A proline, set in a loop between a lysine and a phenylalanine, is the landmark of this site on chemotaxis protein CheY from Thalassospira. The site also takes in neighbouring loops and two helices. The designs are 74-residue minibinders.

Target sequence: MVSIIDDDESVRSATASLLRSLGYNVRTFSEARSFLDHPERDDTTCIITDIQMPSMTGLELQQVLLAEHSQIPMIFVTGFPNEQSEKVVRRNGAKGFFAKPFQAQELIDCLEDILSRSD

Starting binder: SRAERTRRLIREYVGEAEALMRELPDVPEAASVIGQARRAIRRVREGDSSPTAAGLLDVLIYQLREQLARKRAQ

Every structure and effect here is computed, and none is confirmed by experiment. Replacements are always in the binder, and the starting design is the first running best.

Q: Is the R43N, P51M, D58S variant predicted to bind better, worse or the same as the running best?

A: Much worse. In the starting binder, Arg43 in helix 2 forms a salt bridge with target Asp8. In helix 3, Pro51 rests on target Lys100, while Asp58 meets Gln103 and hydrogen-bonds to the Ala104 backbone. The variant cannot be placed reliably, and no single replacement can be blamed.

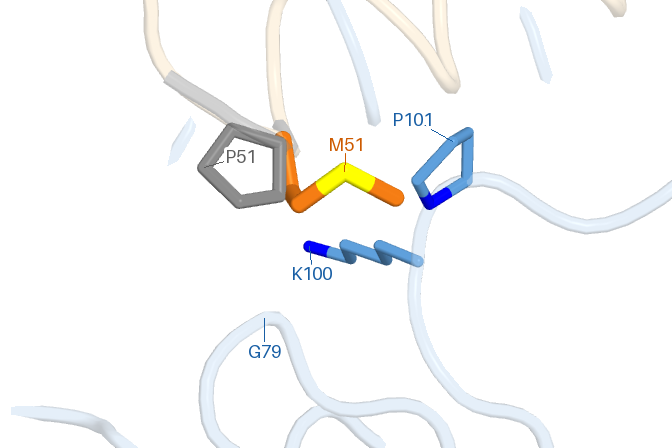
P51M overlaid on the earlier pose near Gly79, Lys100 and Pro101, with the old side chain gray, the new one orange and target residues blue. In every panel, a dashed line is a polar contact in that particular model; only those that persist from model to model count as bonds in the text.

Q: What does V59Y, Y62D, R70E do to the predicted strength of the complex?

A: It weakens it. In helix 3, Val59 lies against target Ala14 and Leu18, Tyr62 covers Leu18, Ala104, Gln105 and Ile108, and Arg70 only grazes Ser21. The variant's placement is uncertain, but a charged aspartate seems ill suited to the largely hydrophobic patch under Tyr62.

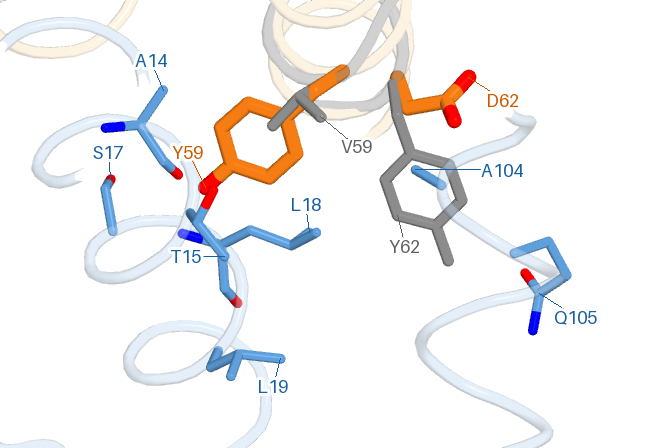
V59Y and Y62D overlaid on the earlier pose near target Ala14, Leu18, Ala104 and Gln105.

Q: What does Y62A do to the modelled interaction?

A: It loosens it greatly, leaving no dependable pose. Alanine can neither cover that patch nor keep the tyrosine's hydrogen bond to target Gln105. This lone replacement suggests that Tyr62 is an anchor.

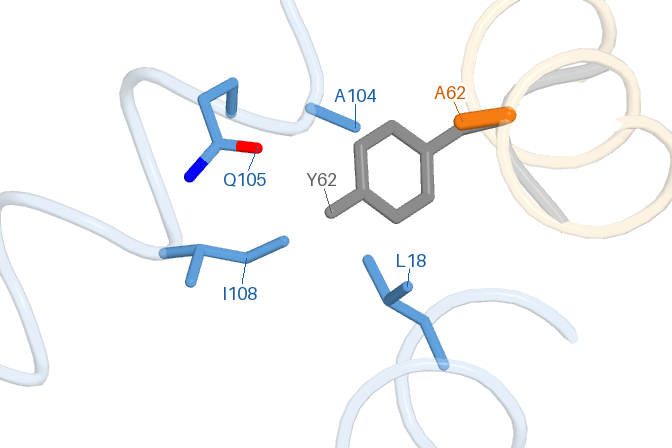
Y62A overlaid on the earlier pose near target Leu18, Ala104, Gln105 and Ile108.

Q: Is complex formation predicted to be favoured or disfavoured by Q36P, R43E, D58P?

A: Strongly disfavoured. Gln36 in helix 2 hydrogen-bonds to the backbone of target Ala14, but the variant's contacts cannot be trusted. The prolines may disrupt two binder helices, and Glu43 may repel target Asp8.

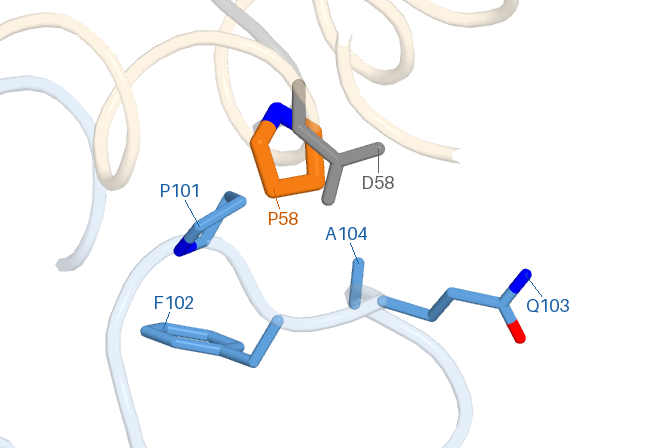
D58P beside target Pro101, Phe102, Gln103 and Ala104.

Q: Is the V33A, L60A variant expected to bind more tightly than the running best?

A: No, less tightly. Val33 in helix 2 skims target Ser17, and Leu60 in helix 3 leans on Ala14. With both shortened, no clear pose emerges, perhaps because packing is lost at the interface or within the binder.

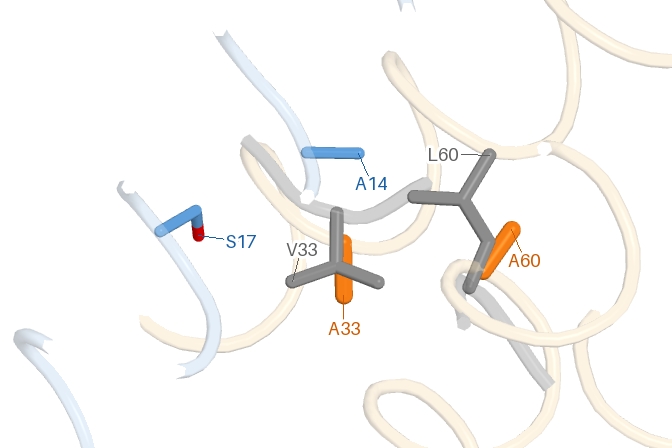
V33A and L60A overlaid on the earlier pose near target Ala14 and Ser17.

Q: Would you keep the Q36M, T52N, L56T variant or drop it?

A: Keep it as the running best; predicted binding improves. Met36 trades a hydrogen bond for packing against target Ser13 and Ser17. In helix 3, Thr52 hardly reaches the target, whereas Asn52 hydrogen-bonds to Asp8 and Lys100 and packs against Asp8 and Val11. Thr56 keeps the leucine's contact with Ser10 but loses Val11. Binder Arg43 also gains a hydrogen bond to Ser10. An amide suits the charged pair near Asn52, though the three replacements share the credit.

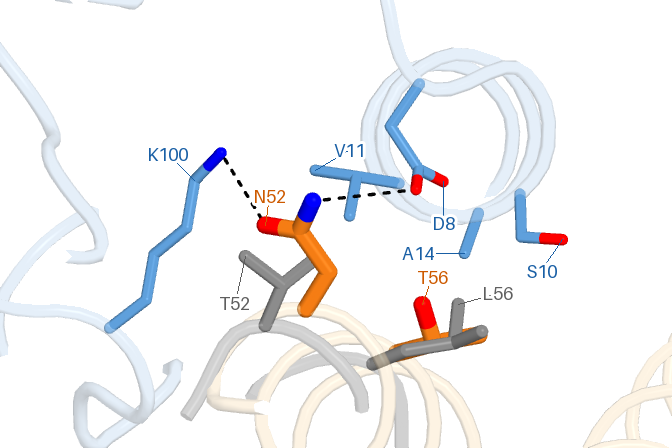
T52N and L56T among target Asp8, Ser10, Val11 and Lys100.

Q: How does the V33L, R43Q, T56V variant compare with the running best?

A: It is predicted to bind worse. Leu33 makes no lasting contact, and Gln43 keeps the hydrogen bond to target Ser10 but loses the Asp8 salt bridge. Val56 adds contact with Val11, while binder Gln63 loses its bond to the Ala14 backbone. The polar losses may outweigh the extra packing.

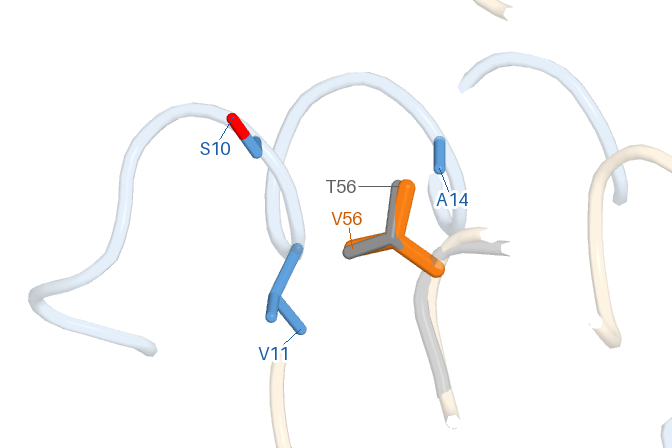
T56V beside target Ser10, Val11 and Ala14.

Q: What effect does T56F have on the computed strength of the complex?

A: It weakens it sharply. Thr56 fits against target Ser10, but the phenylalanine variant finds no convincing pose. Leucine, threonine and valine can all be placed here, so the ring is probably too bulky.

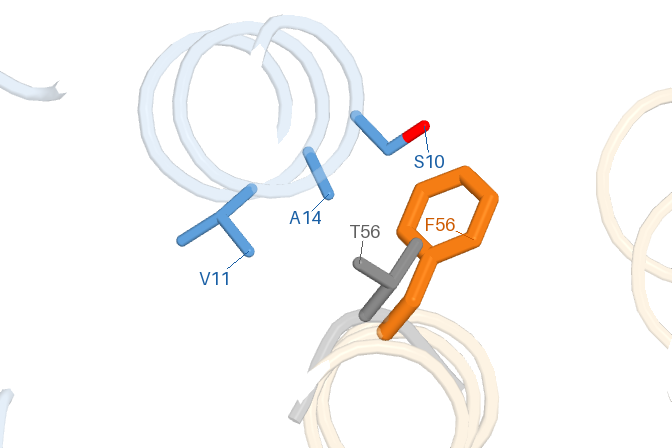
T56F beside target Ser10, Val11 and Ala14.

Q: What does R2K, D58A, Y62D do to the predicted interaction?

A: It loosens it greatly. Arg2 in helix 1 hydrogen-bonds to the backbones of target Gly79 and Lys100 and rests on Pro81. The variant, whose position is unresolved, alters this residue and removes both Asp58's hydrogen-bonding group and the Tyr62 ring. Losing the ring could be enough, judging by Y62A.

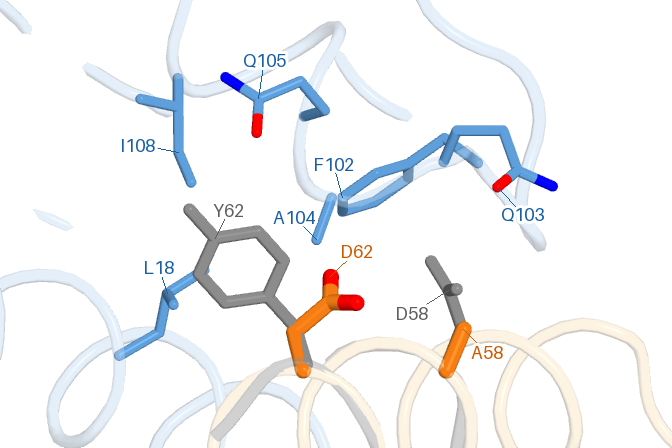
Y62D and D58A overlaid on the earlier pose near target Leu18, Gln103, Ala104 and Ile108.

Q: Does G55L favour or disfavour the modelled complex?

A: It strongly favours it, giving a new running best. Gly55 in helix 3 only brushes target Pro101, whereas Leu55 packs against Val11, Lys100, Pro101 and Phe102. Binder Val59 loses a contact with Phe102, and Asp58 regains one with Gln103. The leucine appears to fill an empty hydrophobic pocket, and it also suits a helix better than glycine does.

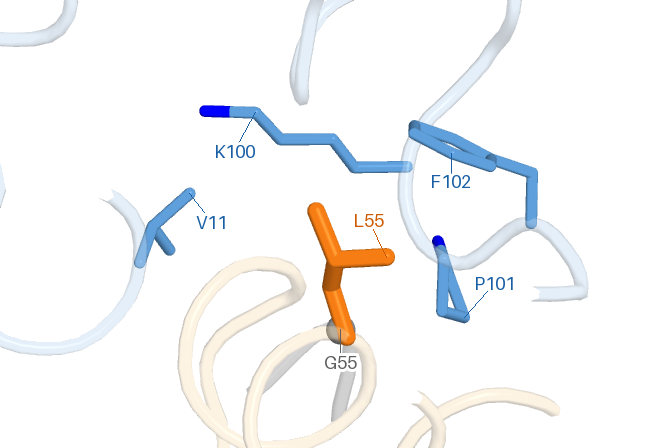
G55L among target Val11, Lys100, Pro101 and Phe102.

Q: Is the T56I, Y62T, Q63S variant predicted to bind more tightly than the running best?

A: No, less tightly. Ile56 adds target Val11, but Thr62 keeps only Leu18. Gln63 in helix 3 hydrogen-bonds to target Ser17 and the backbones of Ala14 and Leu18, whereas Ser63 scarcely reaches Leu18. Binder Leu55 also loses Val11 and Pro101. The shorter side chains probably cannot span the gap.

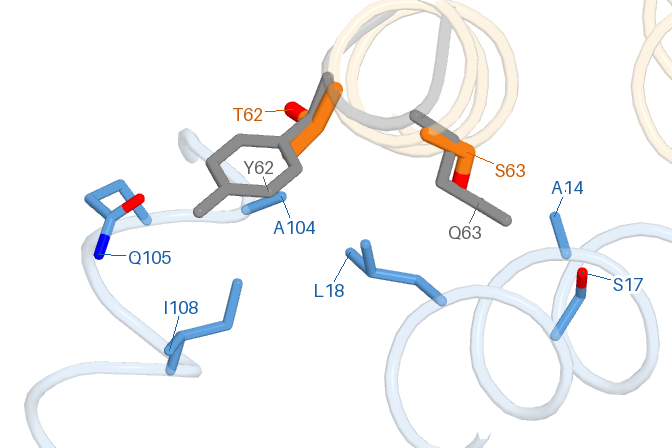
Y62T and Q63S near target Ala14, Ser17, Leu18, Ala104, Gln105 and Ile108.

Q: Would you keep or drop V33P, P51Y, Q63P?

A: Drop it; predicted binding suffers badly. Pro33, like valine, just skims target Ser17, and Tyr51 adds Pro101 to its contacts with Gly79 and Lys100. Pro63 keeps Leu18 but none of the glutamine's hydrogen bonds. That loss, along with helix strain from the new prolines, may explain the result.

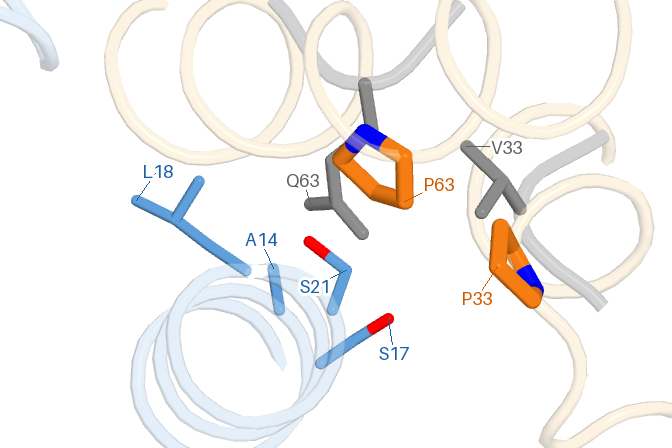
Q63P and V33P near target Ala14, Ser17, Leu18 and Ser21.

Q: Is predicted binding better, worse or the same with T6I, R70I?

A: Better, and this becomes the running best. In helix 1, Thr6 only grazes target Pro101, while Ile6 settles against it, a good hydrophobic match for the proline ring. Binder Arg2 hydrogen-bonds to the Gly79 backbone again. Neither residue at position 70 holds a steady contact.

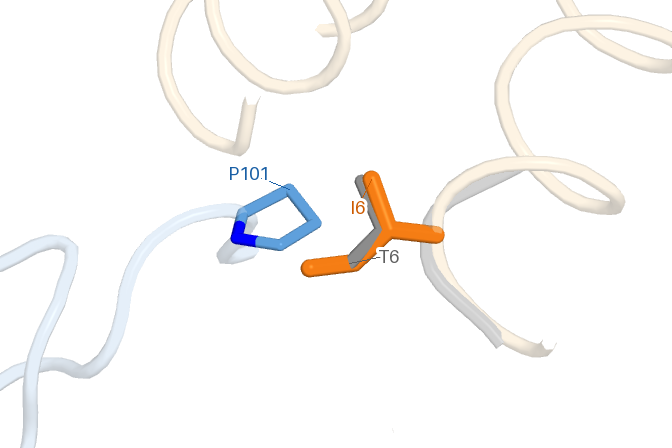
T6I beside target Pro101.

Q: What does I70R do to the modelled strength of the complex?

A: Nothing notable, so Ile70 stays. The restored arginine merely brushes target Ser21. This reversal points to Ile6 as the source of the preceding gain.

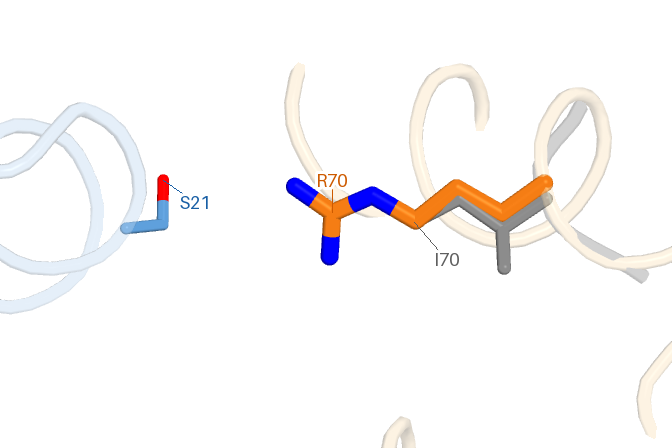
I70R beside target Ser21.

Q: How does R2Y, L9F, L55F affect the computed interaction?

A: It loosens it greatly. Tyr2 and Phe55 keep their predecessors' contacts, and Phe9 in helix 1 packs against target Pro101, which Leu9 hardly reaches. The contacts do not explain the loss, though three new rings might crowd the loops.

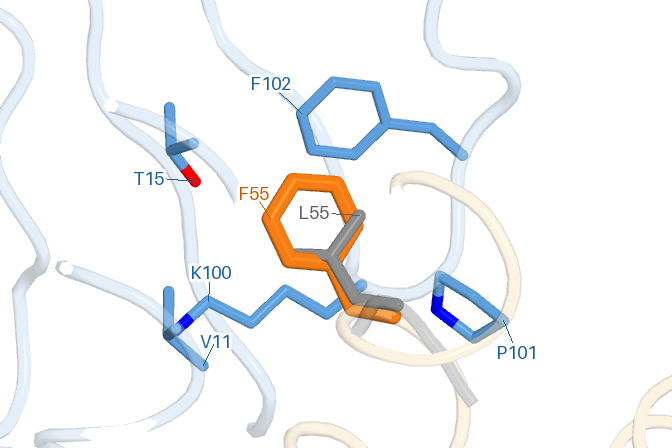
L55F among target Val11, Thr15, Lys100, Pro101 and Phe102.

Q: Is complex formation expected to be favoured or disfavoured by A3P, R39E, V59L?

A: Favoured, so all three carry forward. Position 3 in helix 1 and position 39 in helix 2 make no persistent target contact, before or after. Leu59 keeps target Ala14 and exchanges Leu18 for Thr15 and Ala104. Its longer side chain may better bridge the two target helices, although it is not tested alone.

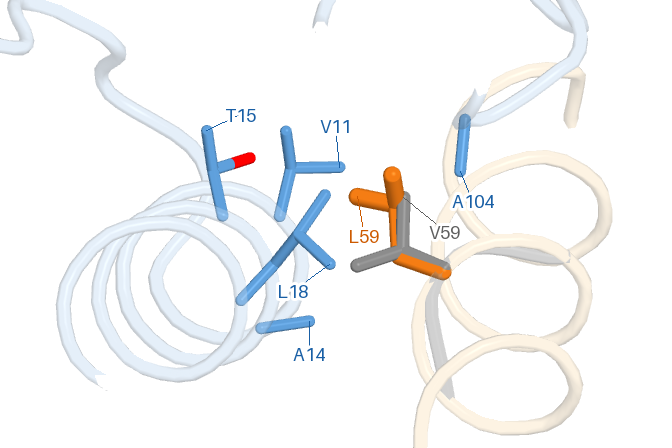
V59L among target Val11, Ala14, Thr15, Leu18 and Ala104.

Q: Does the I34F, M36R, Q63Y variant bind more tightly in the prediction?

A: No, far less tightly. Position 34 in helix 2 remains without steady contact, and Arg36 only skims target Ser13, where methionine packs. Tyr63 lies against Leu18 and Ser21 but forfeits the glutamine's hydrogen bonds, which its bulk probably cannot make up for.

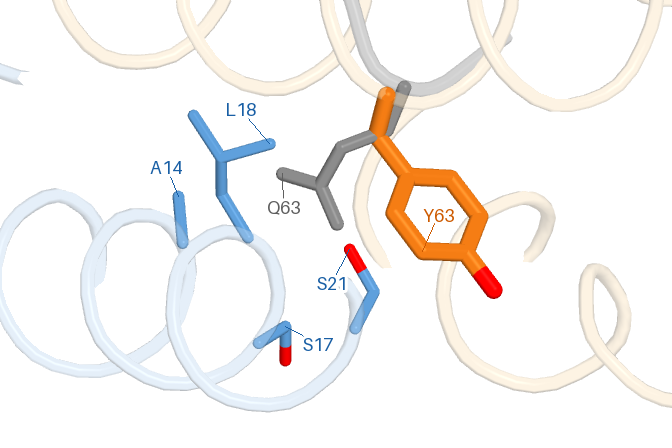
Q63Y near target Ala14, Ser17, Leu18 and Ser21.

Q: Would you keep the V33F, D58F, L60V variant or drop it?

A: Drop it; modelled binding suffers greatly. Phe33 still only grazes target Ser17. Phe58 meets Phe102 and Gln103 but cannot accept the Ala104 backbone hydrogen bond, and Val60 falls short of Ala14. Binder Gln63 also loses its bond to Ala14. These losses seem to outweigh Arg43 recovering its salt bridge with target Asp8.

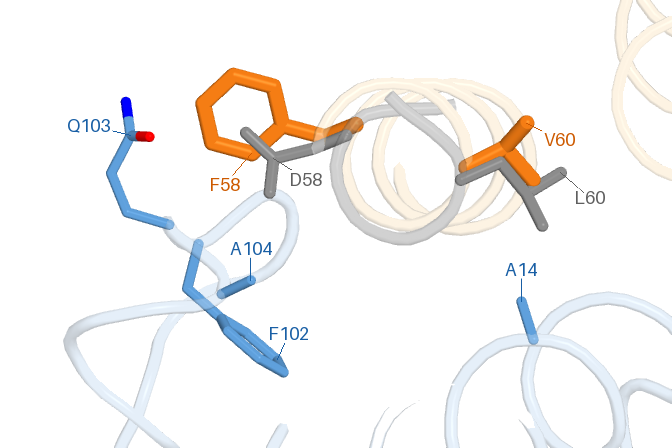
D58F and L60V near target Ala14, Phe102, Gln103 and Ala104.

Q: Is the D58E variant predicted to be better, worse or the same?

A: About the same, so Asp58 stays. Glutamate preserves both the packing against target Gln103 and the hydrogen bond to the Ala104 backbone. The carboxylate appears to matter more than the exact chain length.

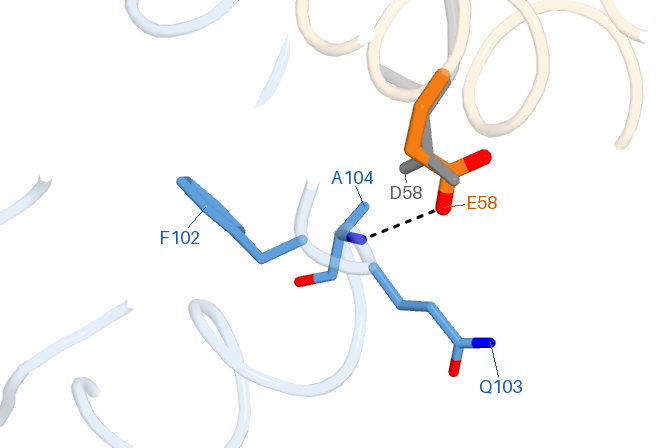
D58E beside target Phe102, Gln103 and Ala104.

The overall best design carries A3P, T6I, Q36M, R39E, T52N, G55L, L56T, V59L and R70I. It is predicted to bind far better than the start, with a confidently modelled interface.

Final binder: SRPERIRRLIREYVGEAEALMRELPDVPEAASVIGMAREAIRRVREGDSSPNAALTLDLLIYQLREQLAIKRAQ

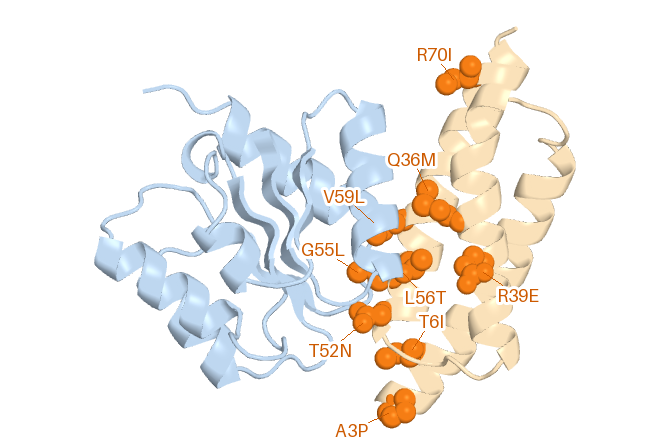
The whole final complex, with the target pale blue, the binder pale orange and side chains that differ from the start as orange spheres.

The predictions favour a binder whose third helix carries most of the interface. The clearest evidence supports leucine at 55, in the pocket formed by target Val11, Lys100, Pro101 and Phe102, and tyrosine at 62, over Leu18, Ala104 and Ile108. From helix 1, isoleucine at 6 adds cover for target Pro101. Leucines at 59 and 60 and methionine at 36 extend the packing, though they are only tested in combinations.

Around this core, the favoured designs keep hydrogen-bonding side chains: Asn52 for target Asp8 and Lys100, aspartate or glutamate at 58 for the Ala104 backbone, and Gln63 for Ala14, Ser17 and Leu18. Binder Arg2 reaches the backbone of the target's loops, Arg43 reaches Ser10, and position 70 accepts either isoleucine or arginine.

The predictions argue against shrinking Tyr62 or placing a bulky ring at 56. Less conclusively, they also disfavour prolines in the middle of helices and giving up the hydrogen bonds at 58 and 63 for extra bulk.